# Substitutions in a minibinder against DNA polymerase III subunit chi

The binder covered a surface of bacterial DNA polymerase III subunit chi made up of a helix, the loops beyond it and a short stretch of strand. This surface combined exposed aromatic and aliphatic side chains with several acidic ones. All structures were predicted, and every change in binding reflects a computer model's assessment of those structures, not a measurement.

Target sequence: MTPRVTFYDVPPEGRWPLVVHMAEAALRKGKQLLVHCADPGEARALDAHLWTFRDEAFLPHEIANRAEELVDAEAQLVIVTAEARPIPATVLLQLTPASEAFARGFESVIDVVDHRDPALLAASRERYKVWRDSGVPLEFKKR

Starting design, 92 residues: SGVDEIIALQRKIANEVGSKMFTIMFLKFVNHLIKAKSEEEREKVIDRHRKYLIKDYPDNKDDIEELVDMVKEYKDDKEFLKELKERIKEEL

Modelled complex:
């Protein structure tokens, strides 16, 4: 499959606001969003942020790697901590990188340039080059 | 009275789990129940949030079910739910 890939260049503190932004956009469009967050500690921190980012806001979401773990079988926002697809989402936000093979299962892939240290930044640039050389539709956005 | 009973049980559970996150999740439940526009939406909010709380705090399942059932008795009482909301915020 040939996904449309978009890289967002955000500072470290912009990562979670980006997730909120993408989740709200997906909800407005009636689209499901899968967020890949391989570090369980970061996934739990993101989950807490999504509960608290605005007092009156509600973004229904769950952490689940398997469909039977879902409270809501029709969940629109799911955080996975493995390369798992517990909902039939067509949009992947890889807050931490997933394999290219996994990402190719989606219609749209959102990647985040990771400025948290030089090795992560270099890895982000390498992912961009790989996608570019593969010829997929590719965008780069600075926030 | 009804608000006091709900807050007492909410506080009991929050103290047992040792986390403000329980109180935050409970506040979100009450908020969404206030905003629900139909009986069907209210029933979905109740069912979904019961399951969220139990999934995260399975050792407190019986008390959580009681807490949710107490709130459910007032699902159509917007003034009660708004008072409850403000009281839960004071627990944070």
């Amino acid at each position: 499959m040939t996904p449309r890939v978009t890289f967002y260049d955000v500072p470290p503190e912009g990562r979670w606001p980006l997730v909120v932004h993408m989740a709200e956009a997906a909800l407005r469009k009636g689209k499901q969003l899968l967020v890949h967050c391989a570090d369980p500690g970061e996934a739990r921190a993101l989950d807490a942020h999504l509960w608290t980012f605005r007092d009156e806001a509600f973004l229904p979401h769950e952490i689940a790697n398997r469909a039977e773990e879902l409270v809501d079988a029709e969940a629109q926002l799911v955080i996975v901590t493995a390369e798992a697809r517990p909902i039939p989402a067509t949009v992947l936000l890889q807050l931490t990188p997933a394999s290219e093979a996994f990402a190719r299962g989606f219609e749209s892939v959102i990647d985040v340039v990771d400025h948290r240290d030089p090795a992560l930044l270099a890895a982000s640039r390498e992912r961009y080059k790989v996608w570019r050389d593969s010829g997929v539709p590719l965008e780069f956005k600075k926030r | 009275s009804g608000v006091d009973e709900i807050i007492a049980l909410q506080r009991k559970i929050a103290n047992e789990v040792g986390s403000k996150m329980f109180t935050i999740m409970f506040l979100k439940f009450v908020n969404h129940l206030i905003k629900a526009k139909s009986e069907e939406e209210r029933e979905k909010v109740i069912d979904r949030h019961r399951k969220y709380l139990i999934k995260d705090y399975p050792d407190n399942k019986d008390d959580i079910e009681e807490l949710v059932d107490m709130v459910k008795e007032y699902k159509d009482d917007k003034e009660f739910l708004k008072e409850l909301k403000e009281r839960i915020k004071e627990e944070l």

In the starting design, helix 2 laid Met21, Ile24 and Met25 over the target helix bearing Ala48, Trp51 and Thr52, while the binder's Lys28 hydrogen-bonded to the backbone of the following loop. From binder helix 3, His49 rested on the target's Phe58, and Tyr52 and Lys55 reached the target's Glu62 and Val71. Each candidate was made from the running best and compared with it.

## Arg48Glu

Arg48Glu was expected to give a weaker binder than the starting design. Arg48, in binder helix 3, had only grazed the target's Phe58, Pro60, Val71 and Asp72, yet with glutamate the complex could not be modelled with confidence. A negative charge near the target's Asp72 may have been unfavorable. The starting design remained the running best.

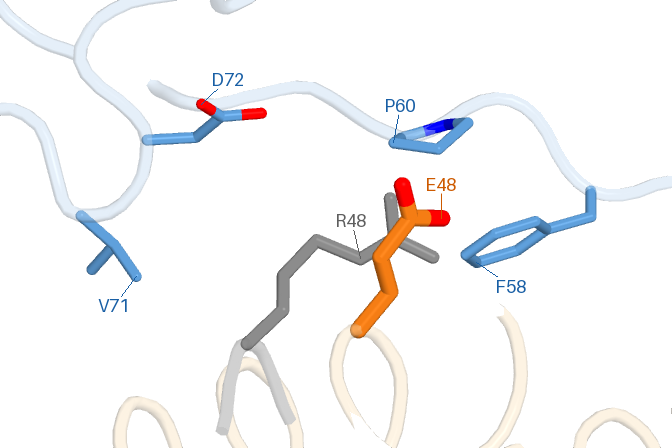
Arg48Glu beside target Phe58, Pro60, Val71 and Asp72, with the old side chain in gray, the new one in orange and target residues in blue. In every panel, a dashed line is a polar contact in that particular model; the description keeps to bonds found in a majority of the models.

## Asp56Lys

With Asp56Lys, the candidate was expected to be a much stronger binder. Asp56, in binder helix 3, had no consistent contact with the target, whereas lysine formed a salt bridge with the target's Asp47. The binder's Arg48 and Tyr52 also settled against the target's Pro60, and Tyr52 gained a hydrogen bond to the target's Asp72. Reversing the charge probably suited the acidic surface and helped seat the whole helix. This candidate became the running best.

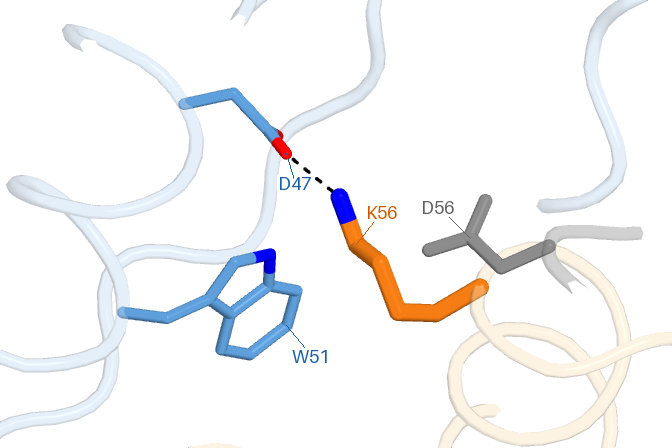
Asp56Lys with target Asp47 and Trp51.

## Arg48Glu on the Lys56 background

Made on the new running best, Arg48Glu was expected to yield a much weaker binder. The binder's Arg48 had by now packed against the target's Pro60 and formed a salt bridge with its Asp72. Glutamate did neither and merely brushed the target's Phe58. The binder shifted, drawing its Asn31 and Lys35 against the target's acidic loop while its Met21 and Ile24 lost packing on the target helix. The charge pair had probably helped hold the binder in register, and Arg48 was kept.

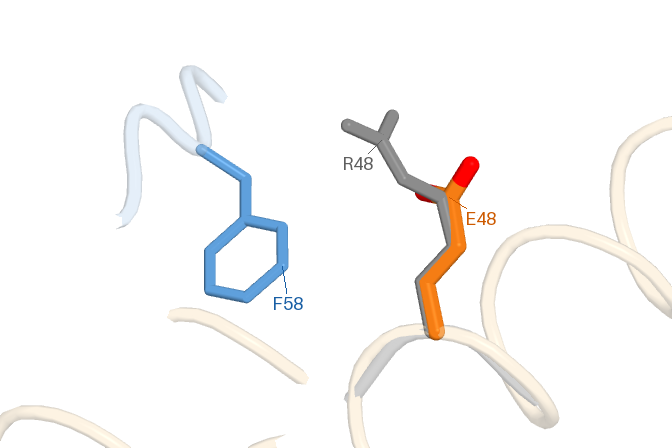
Arg48Glu near target Phe58, with the previous binder superimposed on the new pose.

## His32Asn

A stronger binder was expected from His32Asn. Both side chains packed against the target's Phe58 from binder helix 2, so the direct contact did not explain the gain. The binder's Ile24 and Leu27, however, newly touched the target's Asp55, suggesting that the smaller residue let the helix lie closer to the loop. Asn32 was carried forward.

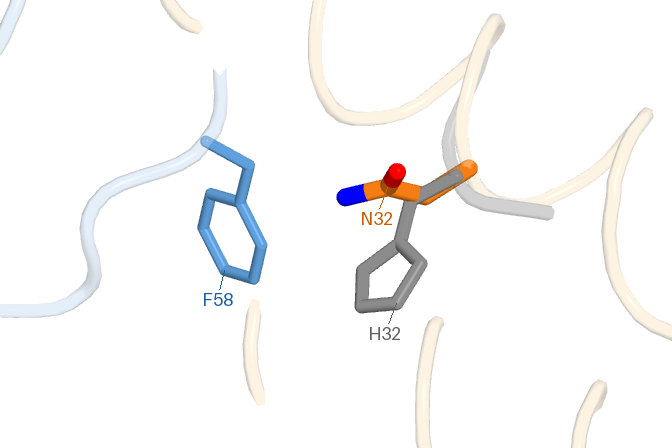
His32Asn beside target Phe58.

## Asp63Glu

Asp63Glu left the expected binding essentially unchanged. The position lay in binder helix 4, and neither residue made a lasting contact with the target. Lengthening a side chain away from the interface without altering its charge apparently mattered little, and the substitution was not adopted.

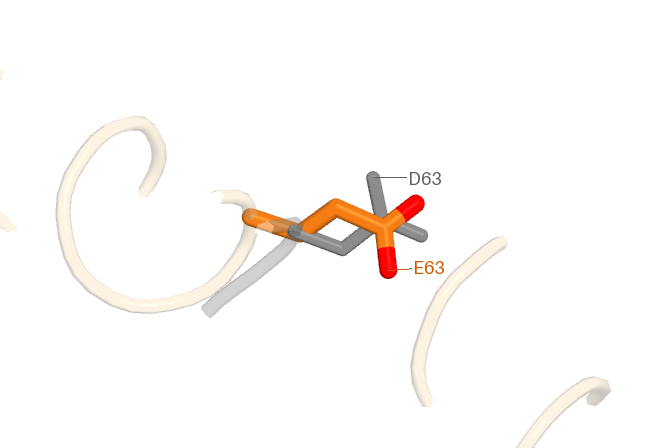
Asp63Glu, with no target residue close enough to be drawn.

## Lys28Arg

The Lys28Arg candidate was expected to be a far weaker binder. From binder helix 2, Lys28 had hydrogen-bonded to the backbone of the target's Trp51, Arg54, Asp55 and Ala57, and had packed against Trp51, Ala57 and Phe58 of the target. Arginine preserved the charge but gave no reliable binding pose. A compact ammonium group can donate hydrogen bonds to carbonyls clustered around it, and the broad, flat guanidinium group probably could not fit the same space. Lys28 stayed.

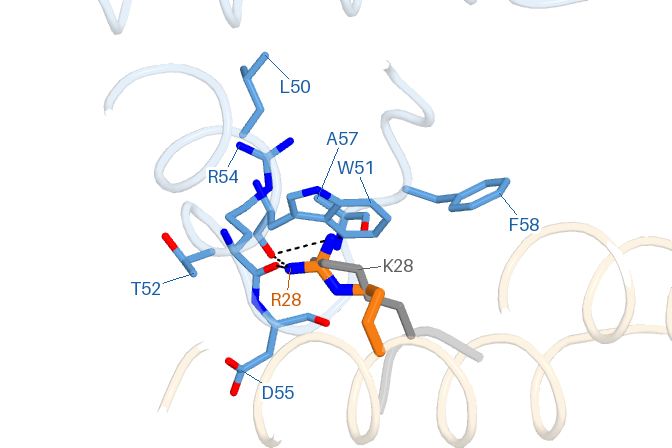
Lys28Arg among target residues including Trp51, Arg54, Asp55, Ala57 and Phe58.

## Met21Lys

For Met21Lys, the expectation was a much weaker binder. Met21, in binder helix 2, had covered Ala48, Trp51 and Thr52 on the target helix, and with lysine the model found no convincing placement. Although similar in length to methionine, lysine would have brought a charge onto a largely nonpolar patch, where it would be costly to shield from water. The running best kept methionine.

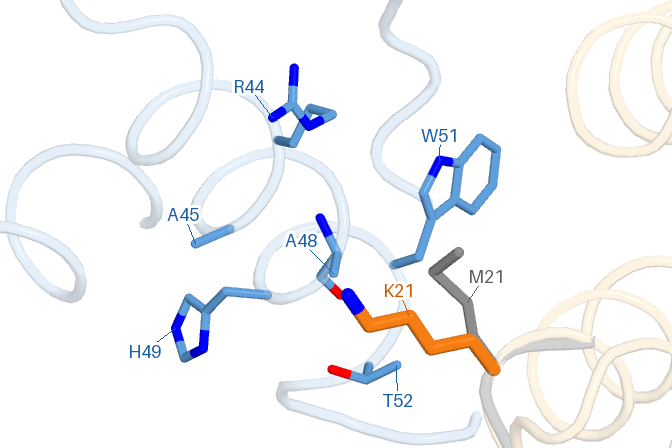
Met21Lys near target Ala48, Trp51 and Thr52, with the variant superimposed on the earlier design's pose.

## Leu27Met/Tyr52Ala

Together, Leu27Met/Tyr52Ala were expected to produce a far weaker binder. Leu27, in binder helix 2, had touched the target's Asp55. Tyr52, in binder helix 3, had packed against the target's Trp51, Phe58, Pro60, Glu62, Val71 and Asp72, and hydrogen-bonded to the last of these. The candidate had no dependable pose. Removal of the large aromatic ring was the likelier cause, but the two substitutions were not separated, and neither was retained.

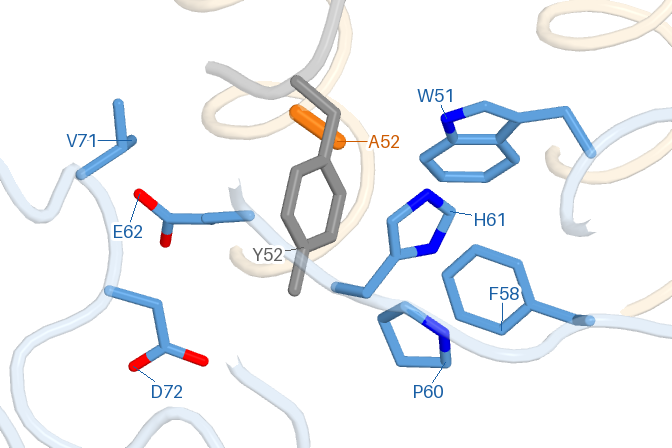
Tyr52Ala amid target Trp51, Phe58, Pro60, Glu62, Val71 and Asp72.

## Phe29Leu/Tyr57Phe

The Phe29Leu/Tyr57Phe candidate was expected to be a stronger binder. Neither position 29, in binder helix 2, nor position 57, in a binder loop, held a steady target contact before or after. At the interface, the binder's Asn32 lost its packing against the target's Phe58, which did not account for the gain. Altered packing within the binder was one possible cause, and neither substitution could be credited alone. Both entered the running best.

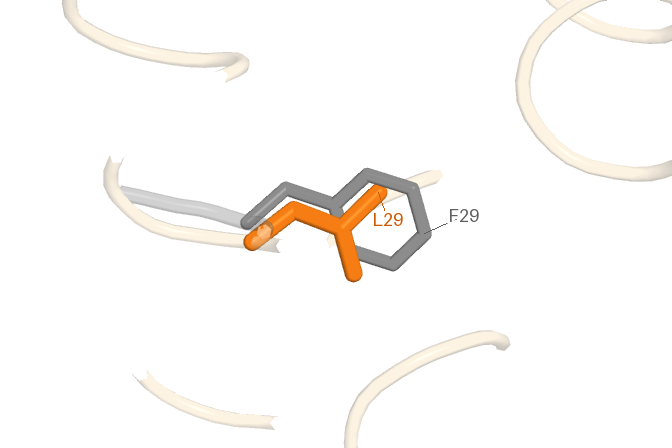
Phe29Leu, with no target residue near enough to be shown.

## Tyr52Arg

Tyr52Arg was expected to make a much weaker binder. Arginine at this helix 3 position still touched the target's Trp51, but lost tyrosine's packing against the target's Pro60, Glu62, Val71 and Asp72 and its hydrogen bond to Asp72. Other contacts loosened too, including that of the binder's Arg48 with the target's Pro60. Despite the nearby acids, the site appeared to need the shape of an aromatic ring more than a positive charge. Tyr52 was retained.

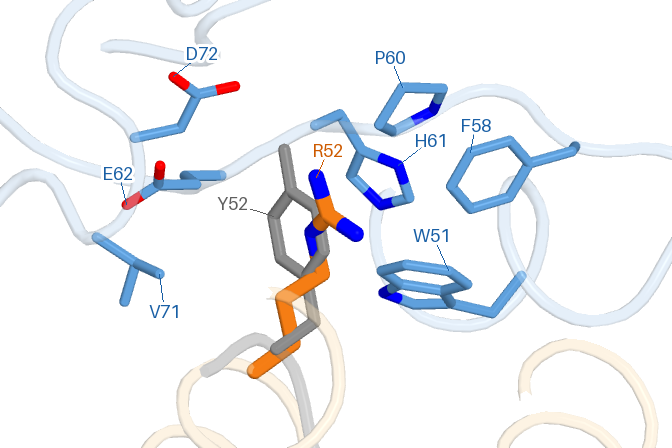
Tyr52Arg with target Trp51, Pro60, Glu62, Val71 and Asp72.

## His49Met

A far weaker binder was expected with His49Met. His49, in binder helix 3, had packed against the target's Phe58, while methionine made no stable target contact. The binder's Asn32 returned to that phenylalanine and its Lys44 reached the target's Glu74, but helix 2 lost contacts with the target's Thr52 and Asp55. The rigid imidazole probably supported the aromatic ring in a way that a flexible chain could not. The substitution was dropped.

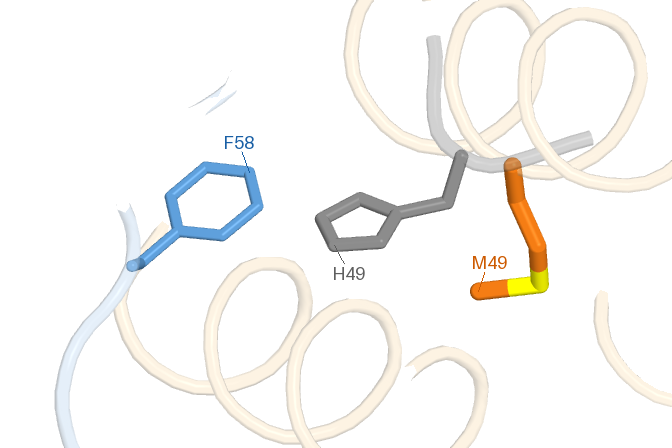
His49Met next to target Phe58.

## Asn31Ile

With Asn31Ile, the design was expected to be a weaker binder. Asn31, in binder helix 2, had scarcely reached the target's Glu56, and isoleucine packed against it. However, the salt bridge from the binder's Lys85 to that glutamate disappeared, as did the contacts of the binder's Ile24 and Leu27 with the target's Asp55. A branched nonpolar group may have crowded the acidic loop away from its other partners. Asn31 was kept.

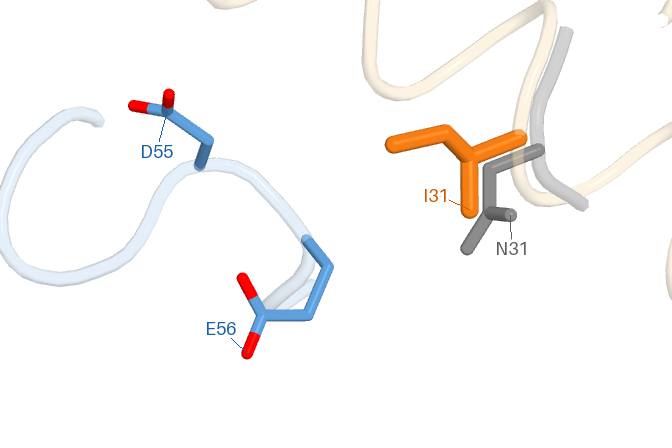
Asn31Ile beside target Asp55 and Glu56.

## Lys51Arg

Lys51Arg was expected to be neither a stronger nor a weaker binder. Both side chains lay against the target's Val71 from binder helix 3, presumably through the aliphatic stem that they share. The running best was unchanged.

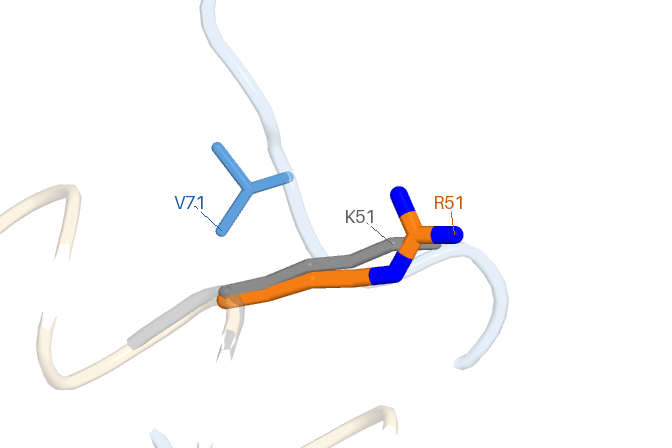
Lys51Arg beside target Val71.

## Lys89Glu

The Lys89Glu candidate was expected to be a weaker binder. Lys89, in binder helix 5, had formed a salt bridge with the target's Glu56, and glutamate put a like charge there instead. The binder's Asn31 moved against that target residue, while its Ile24 and Leu27 lost contact with the target's Asp55. Repulsion probably disturbed the fit along the loop, and the candidate was set aside.

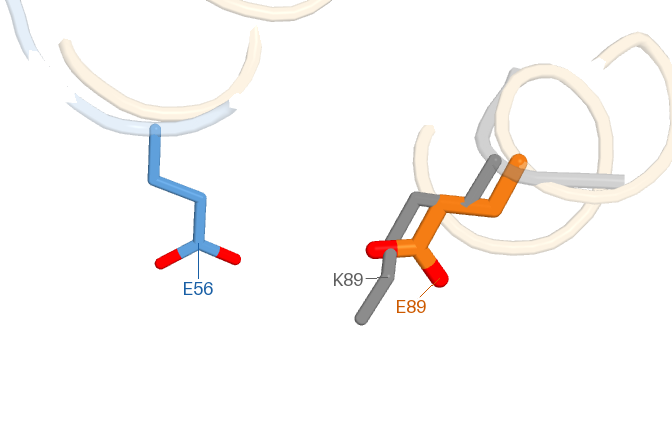
Lys89Glu with target Glu56.

## Lys89Arg

For Lys89Arg, expected binding was about the same as that of the running best. Arginine preserved the salt bridge from binder helix 5 to the target's Glu56. Together with the glutamate result, this suggested that the sign of the charge mattered more here than the shape of the group. Lys89 remained in place.

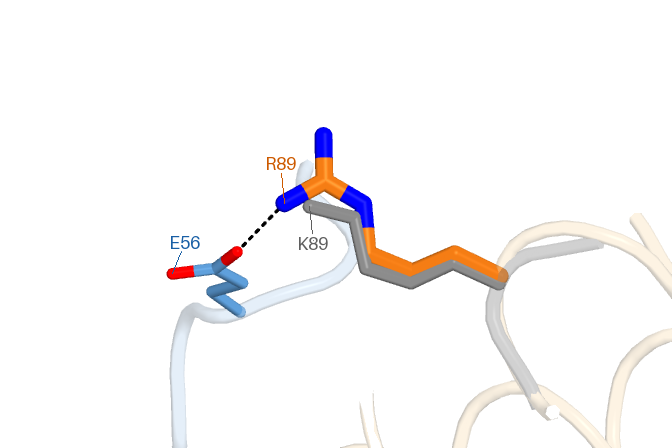
Lys89Arg with target Glu56.

## Lys56Arg

Lys56Arg was expected to give a binder of similar strength. From binder helix 3, arginine maintained the salt bridge with the target's Asp47 but also came close to the target's positively charged Arg44. Either basic residue apparently satisfied the aspartate, and the nearby like charge carried no evident net cost. Lys56 was kept.

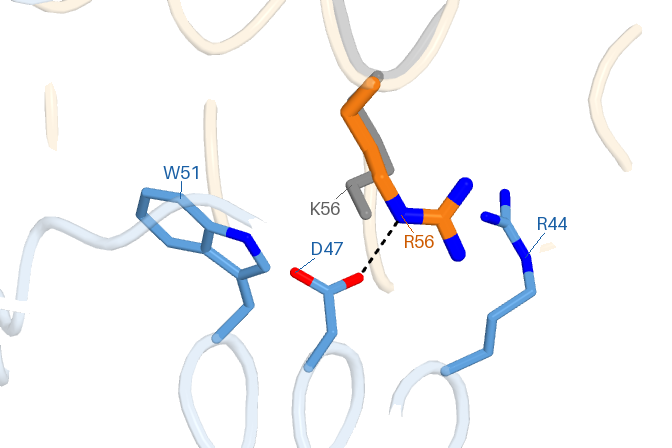
Lys56Arg with target Arg44, Asp47 and Trp51.

## Lys51Leu

No appreciable change in binding was expected from Lys51Leu. Leucine, like lysine, packed against the target's Val71. The binder gained minor contacts elsewhere, including Tyr52 with the target's His61, while its Lys55 lost a hydrogen bond to the backbone of the target's Ile63. The charge at binder position 51 thus seemed dispensable, but removing it brought no advantage and the substitution was not adopted.

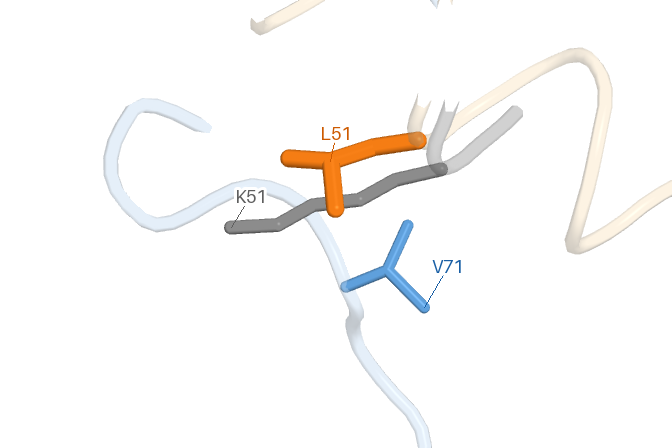
Lys51Leu beside target Val71.

## The final design

The best design overall carried Phe29Leu/His32Asn/Asp56Lys/Tyr57Phe. It had a confidently predicted interface and was expected to be a much stronger binder than the starting design.

Final sequence: SGVDEIIALQRKIANEVGSKMFTIMFLKLVNNLIKAKSEEEREKVIDRHRKYLIKKFPDNKDDIEELVDMVKEYKDDKEFLKELKERIKEEL

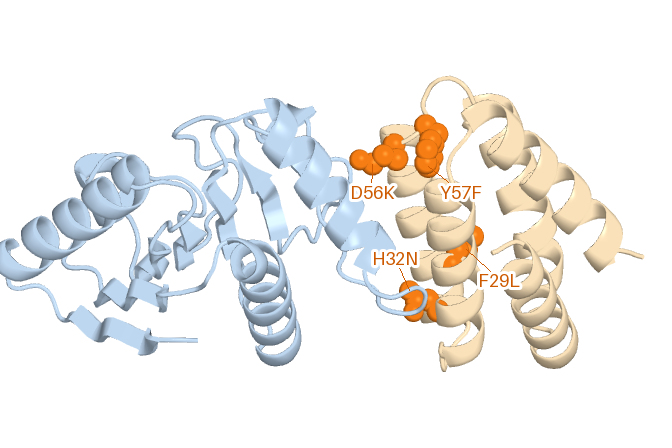
The final complex, with the target in pale blue, the binder in pale orange and the side chains that differ from the start as orange spheres.

## What the predictions favored against this target

The predictions favored a closely fitted core. On the binder, this meant nonpolar Met21 over the target's Ala48, Trp51 and Thr52; lysine rather than arginine at position 28 for the target's loop backbone; His49 against the target's Phe58; and aromatic Tyr52 spanning the target's Trp51, Pro60, Val71 and Asp72. The binder's Ile24, Met25, Lys55 and Lys85 also contributed contacts but were never varied.

Around that core, the predictions favored positive charges facing the target's acids: binder position 48 toward Asp72, position 56 toward Asp47 and position 89 toward Glu56. Lysine and arginine served about equally at 56 and 89, and binder position 51 tolerated lysine, arginine or leucine against the target's Val71. Small polar asparagine was preferred at binder positions 31 and 32, and the Leu29/Phe57 pair was favored without touching the target.

The choices to avoid, according to the predictions, were acidic residues at binder positions 48, 56 and 89, a charge on the nonpolar patch at 21, a branched hydrophobic residue at 31, and replacement of the rings at 49 and 52 with flexible chains.